The target is an ArsR family transcriptional regulator, with the sequence: MIVVPDKTMKLKYSIIGAGSRILKELDTPQTVSSLWEKVRHSDEVGTFDKYVLILDFLYALGLIEFKEGLLKKVNKNDKEGQMR

The starting binder is an antibody Fv: VH: EVQLQESGPSLVKPSQTLSLTCSVTGDSITSDVWSWIRKFPGNKLEYMGYILNPHMIYYHPSLKSRISITRDTSKNQYYLQLNSVTTEDTATYYCARFPMDYWGQGTSVTVSS VL: DIVLTQSPATLSVTPGDSVSLSCRASQSVGSYLHWYQQKSHESPRLLIKYADERASGIPSRFSGSGSGTDFTLSINSVETEDFGMYFCQQDYSTPYTFGGGTKLEIK

Here is the predicted structure of the unmutated complex.
């Protein structure tokens, strides 16, 4: 009988898992505050300082953009246009 | 414990640039959102803007043409620059951590000839 | 812009009284409503964050309630150090705004 390690629980609380949760809420552009309202009760995000860290991470990966106070999810077509 | 301290001039002439520094101790400025707020004569408070990182900076729309908020992570400081001031910019200026659980002592700035 | 209307403008009480201060938003701010105390010659101090969460070090006699547009700060058994100005503030929608304040004063 082989016990499989519980990687799913660790990933849920990791930066990557929290980042995926935030990206799901960015179907439409959001302010920092309005996006926080949508995710603040999720186990993956937890606290506002972790939320700030996740936003930094997502921006650095090119997965979100910020313009005129709004956060927007970057998709495949937007990435090509944005990079030019 | 987190502490914030404003520094800068107490008197600025009209049309000049107001420059303020907020020095932060007990926390890294890269881990939170950092605000500037001002309190006018008559106890009216205005939220001027914030910096989360150099790519995520918010400005109050009425100030957008003349405000700049920046940071220096090596000094653990962030800054307010307000261009083309008038007497209507006379206020006490505060730096604060969002959601404003820590405030500086405030610095009084008078704009006068 | 979301207007925050605080009432009453002034509340005169005796130490030991229990009071409620009102903040009404012109449109929903969810739970992004915060309460601050400012005594004479001091900086504002955060009392309640996110409508009902006491900030660190705030005595249990302070409590907040409400969501959406109607919010209340309650002080159970006012103490002499509680006199001063109280402001609500929303950071849900830009521009972020403050209420006009309620002055809590000794009767």
């Amino acid at each position: 009988m082989i016990v499989v390690p519980d990687k799913t629980m660790k990933l849920k609380y990791s930066i990557i898992g929290a980042g995926s949760r935030i990206l799901k809420e960015l179907d439409t552009p959001q302010t920092v505050s309005s996006l926080w309202e949508k995710v603040r009760h999720s186990d993956e995000v937890g606290t506002f300082d972790k939320y700030v860290l996740i936003l930094d991470f997502l921006y650095a990966l090119g997965l979100i953009e910020f313009k005129e106070g709004l956060l927007k999810k970057v998709n495949k077509n937007d990435k090509e246009g944005q990079m030019r | 414990e987190v502490q914030l301290q404003e520094s800068g001039p107490s008197l600025v002439k009209p049309s000049q640039t107001l420059s303020l520094t907020c020095s932060v101790t007990g926390d890294s400025i890269t881990s939170d959102v950092w605000s500037w707020i001002r309190k006018f004569p008559g106890n009216k408070l205005e939220y001027m803007g914030y910096i989360l990182n150099p790519h995520m900076i918010y400005y109050h729309p009425s100030l957008k043409s003349r405000i700049s908020i920046t940071r220096d992570t090596s000094k653990n400081q962030y800054y307010l620059q307000l261009n083309s001031v008038t007497t209507e910019d006379t206020a006490t200026y505060y730096c604060a951590r969002f959601p404003m659980d820590y405030w500086g002592q405030g610095t009084s700035v008078t704009v006068s000839s | 812009d979301i207007v925050l209307t605080q009432s009453p403008a002034t509340l005169s009480v005796t130490p030991g009284d229990s009071v409620s201060l009102s903040c009404r938003a012109s449109q929903s701010v969810g739970s992004y409503l915060h309460w601050y105390q400012q005594k004479s010659h001091e900086s504002p101090r955060l009392l309640i964050k996110y409508a009902d969460e006491r900030a660190s070090g705030i005595p249990s006699r302070f409590s907040g309630s409400g969501s959406g547009t109607d919010f209340t700060l309650s002080i159970n058994s006012v103490e002499t150090e509680d006199f001063g100005m109280y402001f609500c503030q929303q950071d849900y929608s830009t521009p972020y705004t403050f209420g006009g304040g309620t002055k809590l004063e000794i009767k």

Numbering is sequential along each chain, and binder residues always carry VH or VL. The site is largely helical, with a hydrophobic surface (target V32, F48, V52, L55, Y59, F66 and L71) and a polar stretch (target T31, S33, S34, E37 and R40). At the start, VH covers the former, while VL Y50 rests against target R40 and VL E53 forms a salt bridge with it. All structures and binding outcomes here are computed, and none has been measured.

The first design combines VH S31N, VH H55K and VH M56F. VH S31 grazes target D49 and V52; in CDR-H2, VH H55 lies against target Y59, and VH M56 nestles among target L55, Y59, F66 and L71. The prediction flags a large loss of affinity, and the starting binder remains the current lead. No reliable pose emerges to explain this, although a rigid ring may fit poorly where flexible methionine sat.

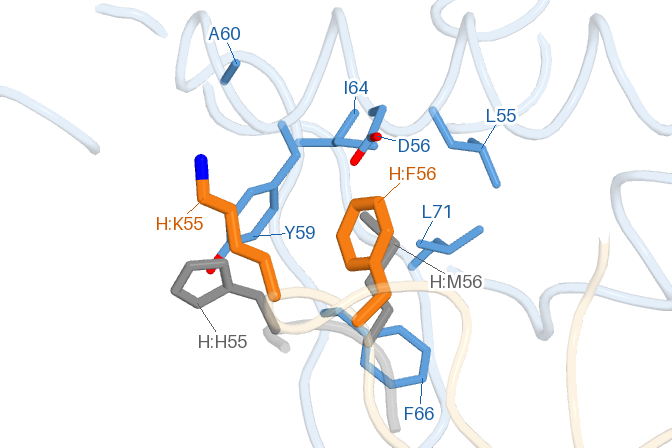
VH M56F and VH H55K near target L55, Y59, F66 and L71, with old side chains gray, new ones orange and target residues blue. In every panel, a dashed line is a polar contact in that particular model; the text counts only contacts that most of the models share.

VH V33W replaces a CDR-H1 valine that contacts target F48. The mutation is expected to lower affinity and is dropped. Tryptophan reaches target V32 and S33 as well, but VH L52 loses target V32, and VH D32 comes close to the like-charged target D49. The bulky ring probably disturbs its neighbours.

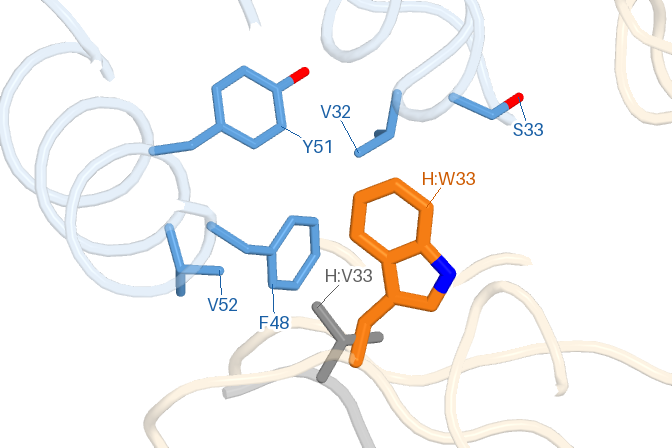
VH V33W beside target V32, S33 and F48.

The next design makes VH D32N, VL S31K and VL D91L. The original contacts are all faint: VH D32 with target F48 and V52, VL S31 with target E37, and VL D91 with target S33. Enhanced binding is predicted, and all three mutations enter the current lead. VH N32 settles against target F48, the backbone of VL L91 hydrogen-bonds to target S33, and VL K31 finds no stable partner. Removing two carboxylates near a site bearing acidic residues may help, though no mutation is isolated.

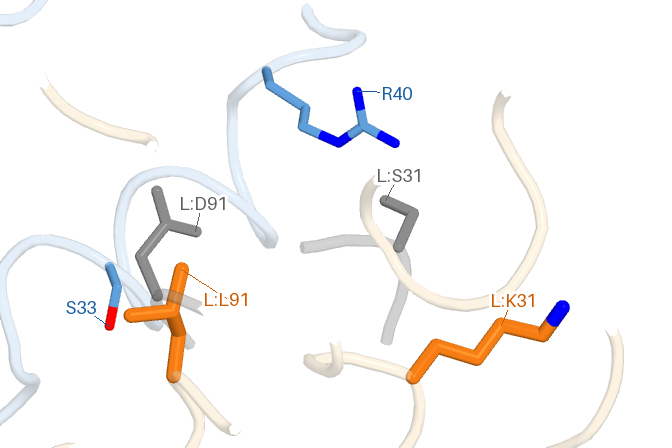
VL D91L and VL S31K with target S33 and R40.

VL Y32N shortens a CDR-L1 residue lying across target S34 and E37. The modelled complex binds more tightly than the current lead, which it replaces. Asparagine hydrogen-bonds to target S33, suggesting that a compact polar group suits this serine-rich patch better than a ring.

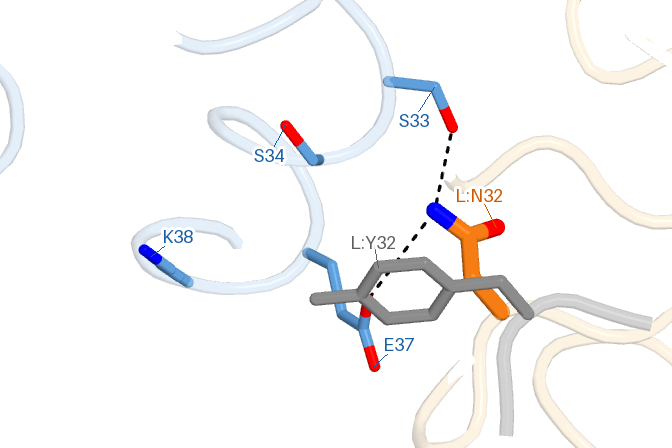
VL Y32N beside target S33, S34 and E37.

VL A55M alters a CDR-L2 position with no persistent target contact. Binding is expected to stay level with the current lead, and alanine is retained. Methionine also fails to engage the target, which probably explains the indifference.

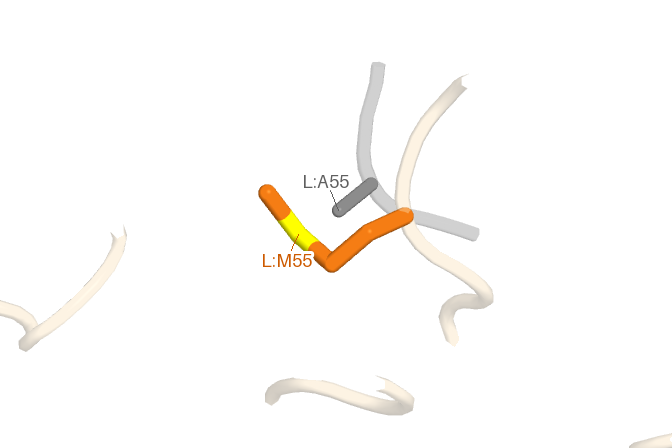
VL A55M, with no target residue near enough to draw.

VH S31N and VH H55K now return with VH F98Y. VH S31 skims target F48, D49 and V52, VH H55 contacts target Y59, and VH F98 in CDR-H3 presses on target S33 and F48. The prediction flags little change in affinity, and the set is not kept. Each new residue retains its partners, although VH M56 loses target L55 and L71. Tolerance of the two repeated mutations casts suspicion on VH M56F in the first design, though the background differs.

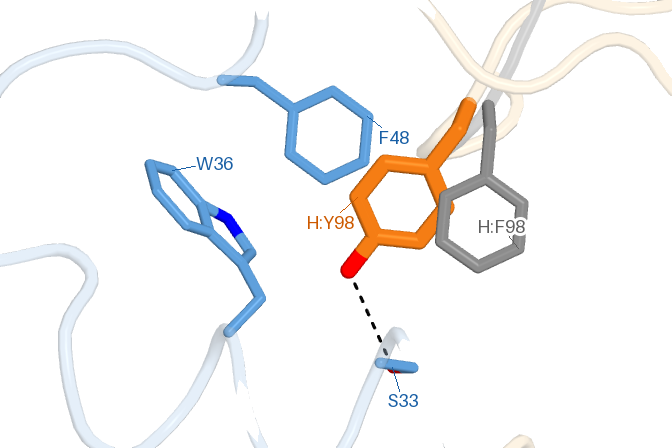
VH F98Y with target S33, W36 and F48.

Another design joins VH S31K, at that same lightly engaged serine, with VL K31Y and VL Y92H. In the current lead, the backbones of VL K31 and VL Y92 hydrogen-bond to target E37 and T31, respectively. The mutations are expected to leave affinity intact and are not adopted. Both bonds survive, as main-chain bonds can. VH K31 meets target D49 and VL N32 gains a bond to the backbone of target S33, without evident net benefit.

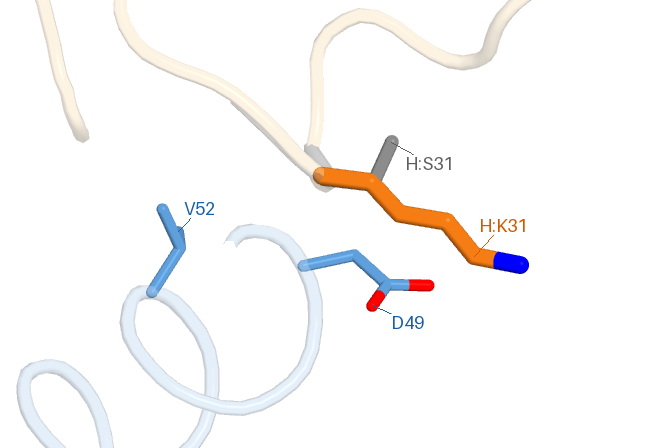
VH S31K near target D49 and V52.

VH I29V, VH V33S and the reversion VL K31S come next. VH I29 has no lasting target contact, VH V33 lies against target F48, and VL K31 makes its backbone bond to target E37. What follows is a predicted enhancement, and this design becomes the current lead. VH S33 keeps target F48, VL S31 only brushes target E37, and VH F98 now also reaches target W36. A smaller residue at VH 33 may let the aromatic groups settle together, consistent with the tryptophan result, but the credit cannot be apportioned.

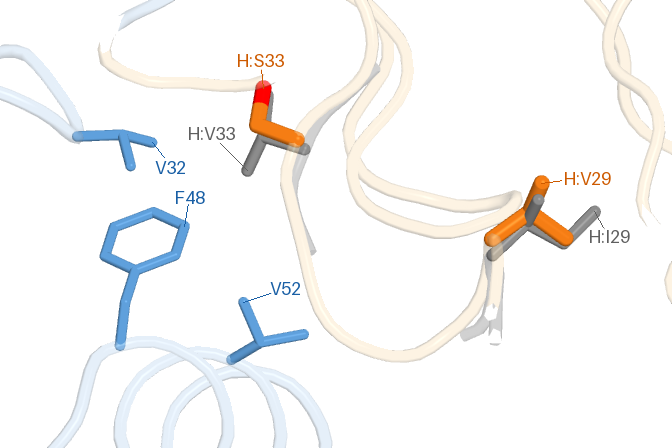
VH V33S and VH I29V with target V32, F48 and V52.

VH N32L, VH F98M and VL N32K change three contacting residues. VH N32 touches target F48, VH F98 spans target S33, W36 and F48, and VL N32 hydrogen-bonds to target S33 and S34. The complex is computed to bind far less tightly than the current lead, which stands. VH L32 merely grazes target V52, and VH M98 keeps only target F48. VL K32 trades its hydrogen bonds for a salt bridge with target E37, and VL Y50 loses a bond to target S33. New contacts here and elsewhere apparently cannot replace the aromatic packing and serine bonds.

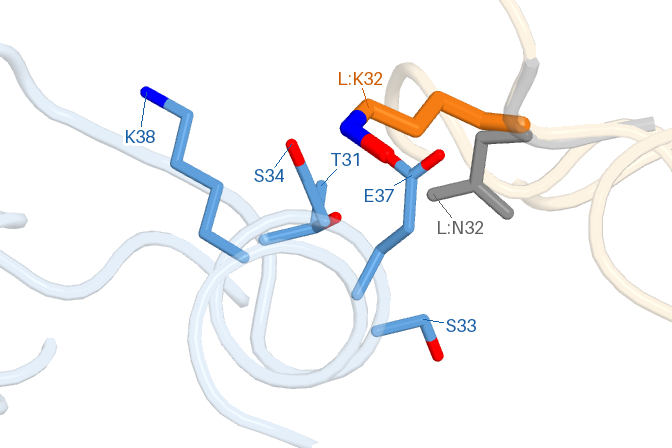
VL N32K beside target S33, S34 and E37.

VL Y92F removes the hydroxyl from a CDR-L3 residue now in marginal contact with target T31 and S34. Binding is expected to stay level, and tyrosine remains. Phenylalanine makes the same faint contacts, so the hydroxyl seems to contribute little.

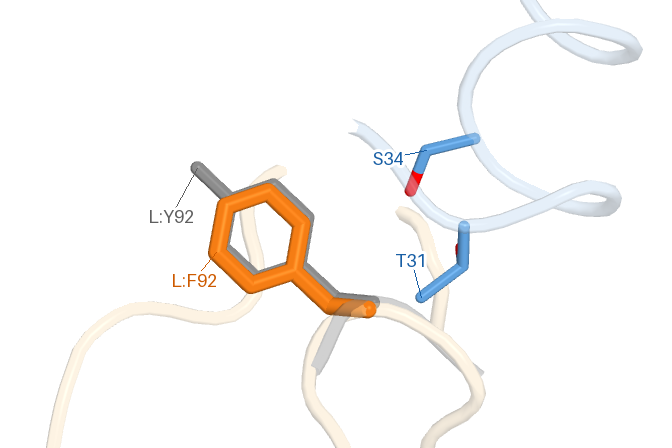
VL Y92F near target T31 and S34.

VL S31R puts a positive charge where serine brushes target E37. Affinity is predicted to be about unchanged, and the mutation is set aside. Arginine also only brushes the glutamate and forms no salt bridge, so mere proximity of opposite charges appears insufficient.

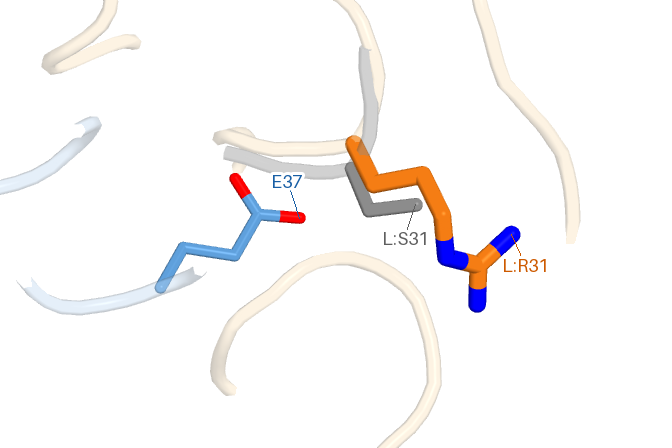
VL S31R with target E37.

The following design carries VH Y50M, VH L52R and VL T94Q. VH Y50 rests on target F66, VH L52 on target V32 and V52, and VL T94 on target G69. The mutations are expected to lower affinity sharply and are discarded. VH R52 forms a salt bridge with target D56, but the pose shifts: VH M50 and VL Q94 disengage, VH N32 and VH S33 lose target F48, and VH M56 loses target L71. A long, charged side chain on the hydrophobic surface is one plausible cause.

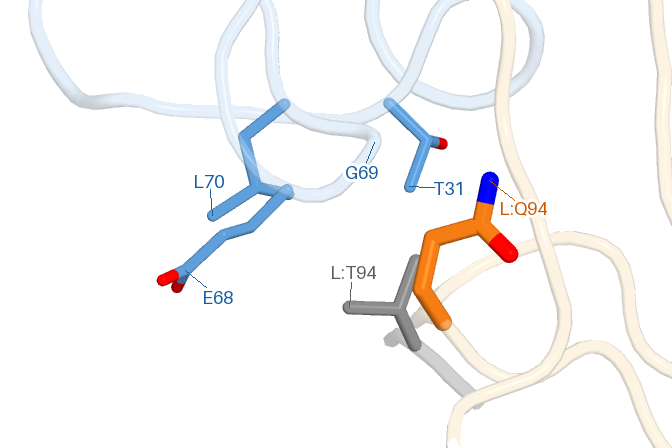
VL T94Q near target T31, E68 and G69.

VH H55Y, VH Y58S and VH F98L are then applied together. VH H55 contacts target Y59, VH Y58 covers target G69, and VH F98 spans target S33, W36 and F48. The predicted consequence is severe impairment, leaving the current lead unchanged. VH Y55 keeps its partner, but VH S58 makes only glancing contacts, VH L98 retains only target F48, and VL N32 loses its bond to target S34. Losing either aromatic ring could be responsible, and leucine at VH 98 repeats the pattern seen with methionine.

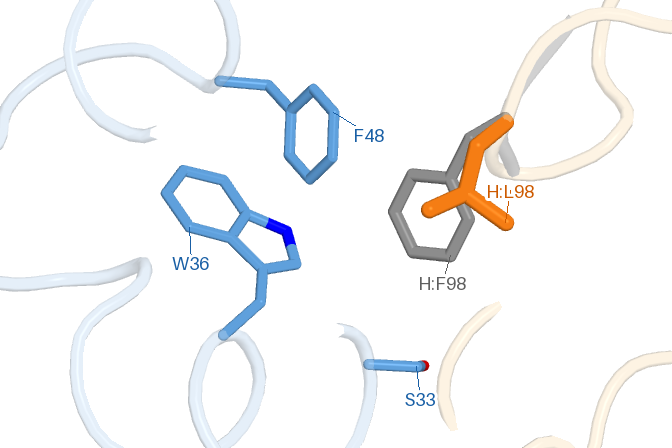
VH F98L with target S33, W36 and F48.

VL Y50R replaces a CDR-L2 tyrosine that hydrogen-bonds to the side chain and backbone of target S33 and lies against target W36, E37 and R40. The modelled complex binds less tightly than the current lead, so tyrosine stays. Arginine gains a salt bridge with target E37 but gives up both hydrogen bonds and the tryptophan contact, while approaching the like-charged target R40. These costs probably outweigh the ion pair.

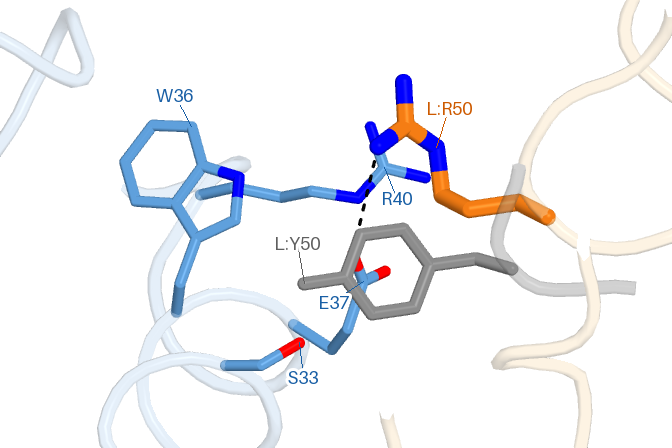
VL Y50R among target S33, W36, E37 and R40.

VH S31N, VH S33T and VL L91V are introduced together. VH S31 skims target F48, D49 and V52, VH S33 contacts target F48, and VL L91 touches target S33 while its backbone bonds to target T31. Binding is expected to decrease, and none is carried forward. VH T33 and VL V91 preserve those contacts and VH N31 meets target D49, yet VL N32 loses both serine bonds and VL Y50 loses one. The penalty may therefore be indirect, and its source is unresolved.

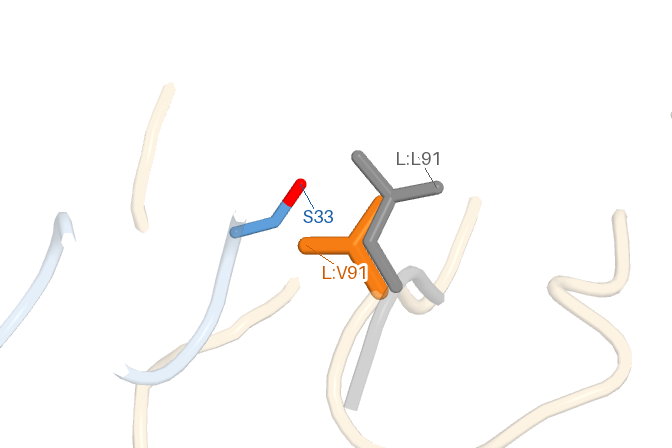
VL L91V beside target S33.

VL Y96I replaces a CDR-L3 ring that leans on target T31. The prediction flags no appreciable change in affinity, and the current lead is kept. Isoleucine makes no sustained target contact, suggesting that this packing is dispensable.

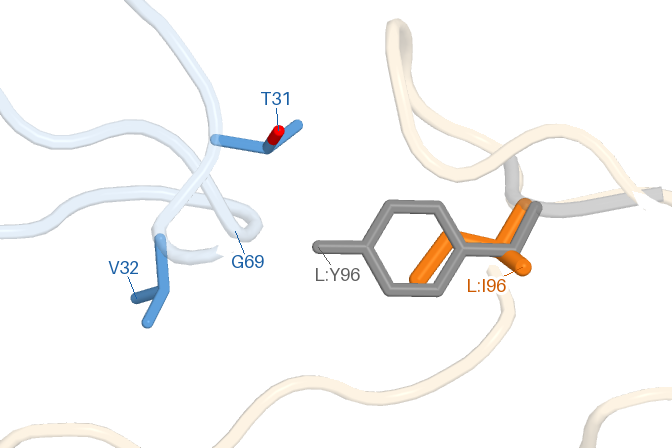
VL Y96I near target T31, V32 and G69.

The best design overall carries VH I29V, VH D32N, VH V33S, VL Y32N and VL D91L. It is predicted to bind far better than the starting binder, through a confidently modelled interface, and has the sequence: VH: EVQLQESGPSLVKPSQTLSLTCSVTGDSVTSNSWSWIRKFPGNKLEYMGYILNPHMIYYHPSLKSRISITRDTSKNQYYLQLNSVTTEDTATYYCARFPMDYWGQGTSVTVSS VL: DIVLTQSPATLSVTPGDSVSLSCRASQSVGSNLHWYQQKSHESPRLLIKYADERASGIPSRFSGSGSGTDFTLSINSVETEDFGMYFCQQLYSTPYTFGGGTKLEIK

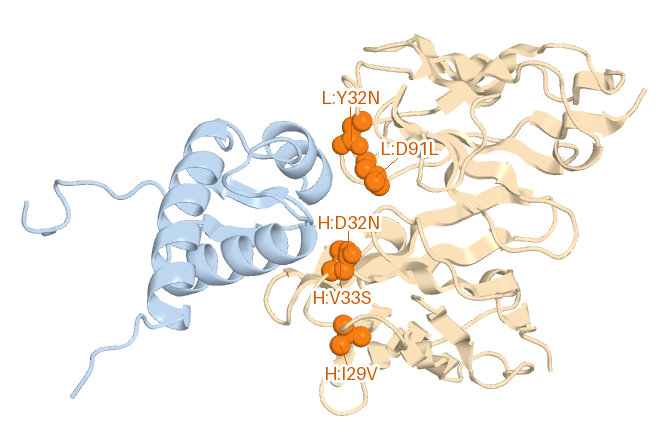
The whole final complex, with the target pale blue, the binder pale orange and the side chains that differ from the start as orange spheres.

On the hydrophobic surface, the predictions favor keeping VH L52 against target V32 and V52, and flexible VH M56 among target L55, Y59, F66 and L71. Around target F48 they favor an aromatic ring at VH 98, a small residue at VH 33 and neutral asparagine at VH 32. Most of these preferences, like that for leucine at VL 91, are inferred from combined mutations. Single mutations give firmer support on the polar stretch, where VL N32 and VL Y50 supply hydrogen bonds centred on target S33. The salt bridges from VL E53 to target R40 and VH K64 to target E68 remain untested, while VL 31, VL 55, VL 92 and VL 96 tolerate the changes tried. The predictions disfavor bulk at VH 33 and the exchange of close packing or hydrogen bonds for a new salt bridge at VH 52, VL 32 or VL 50.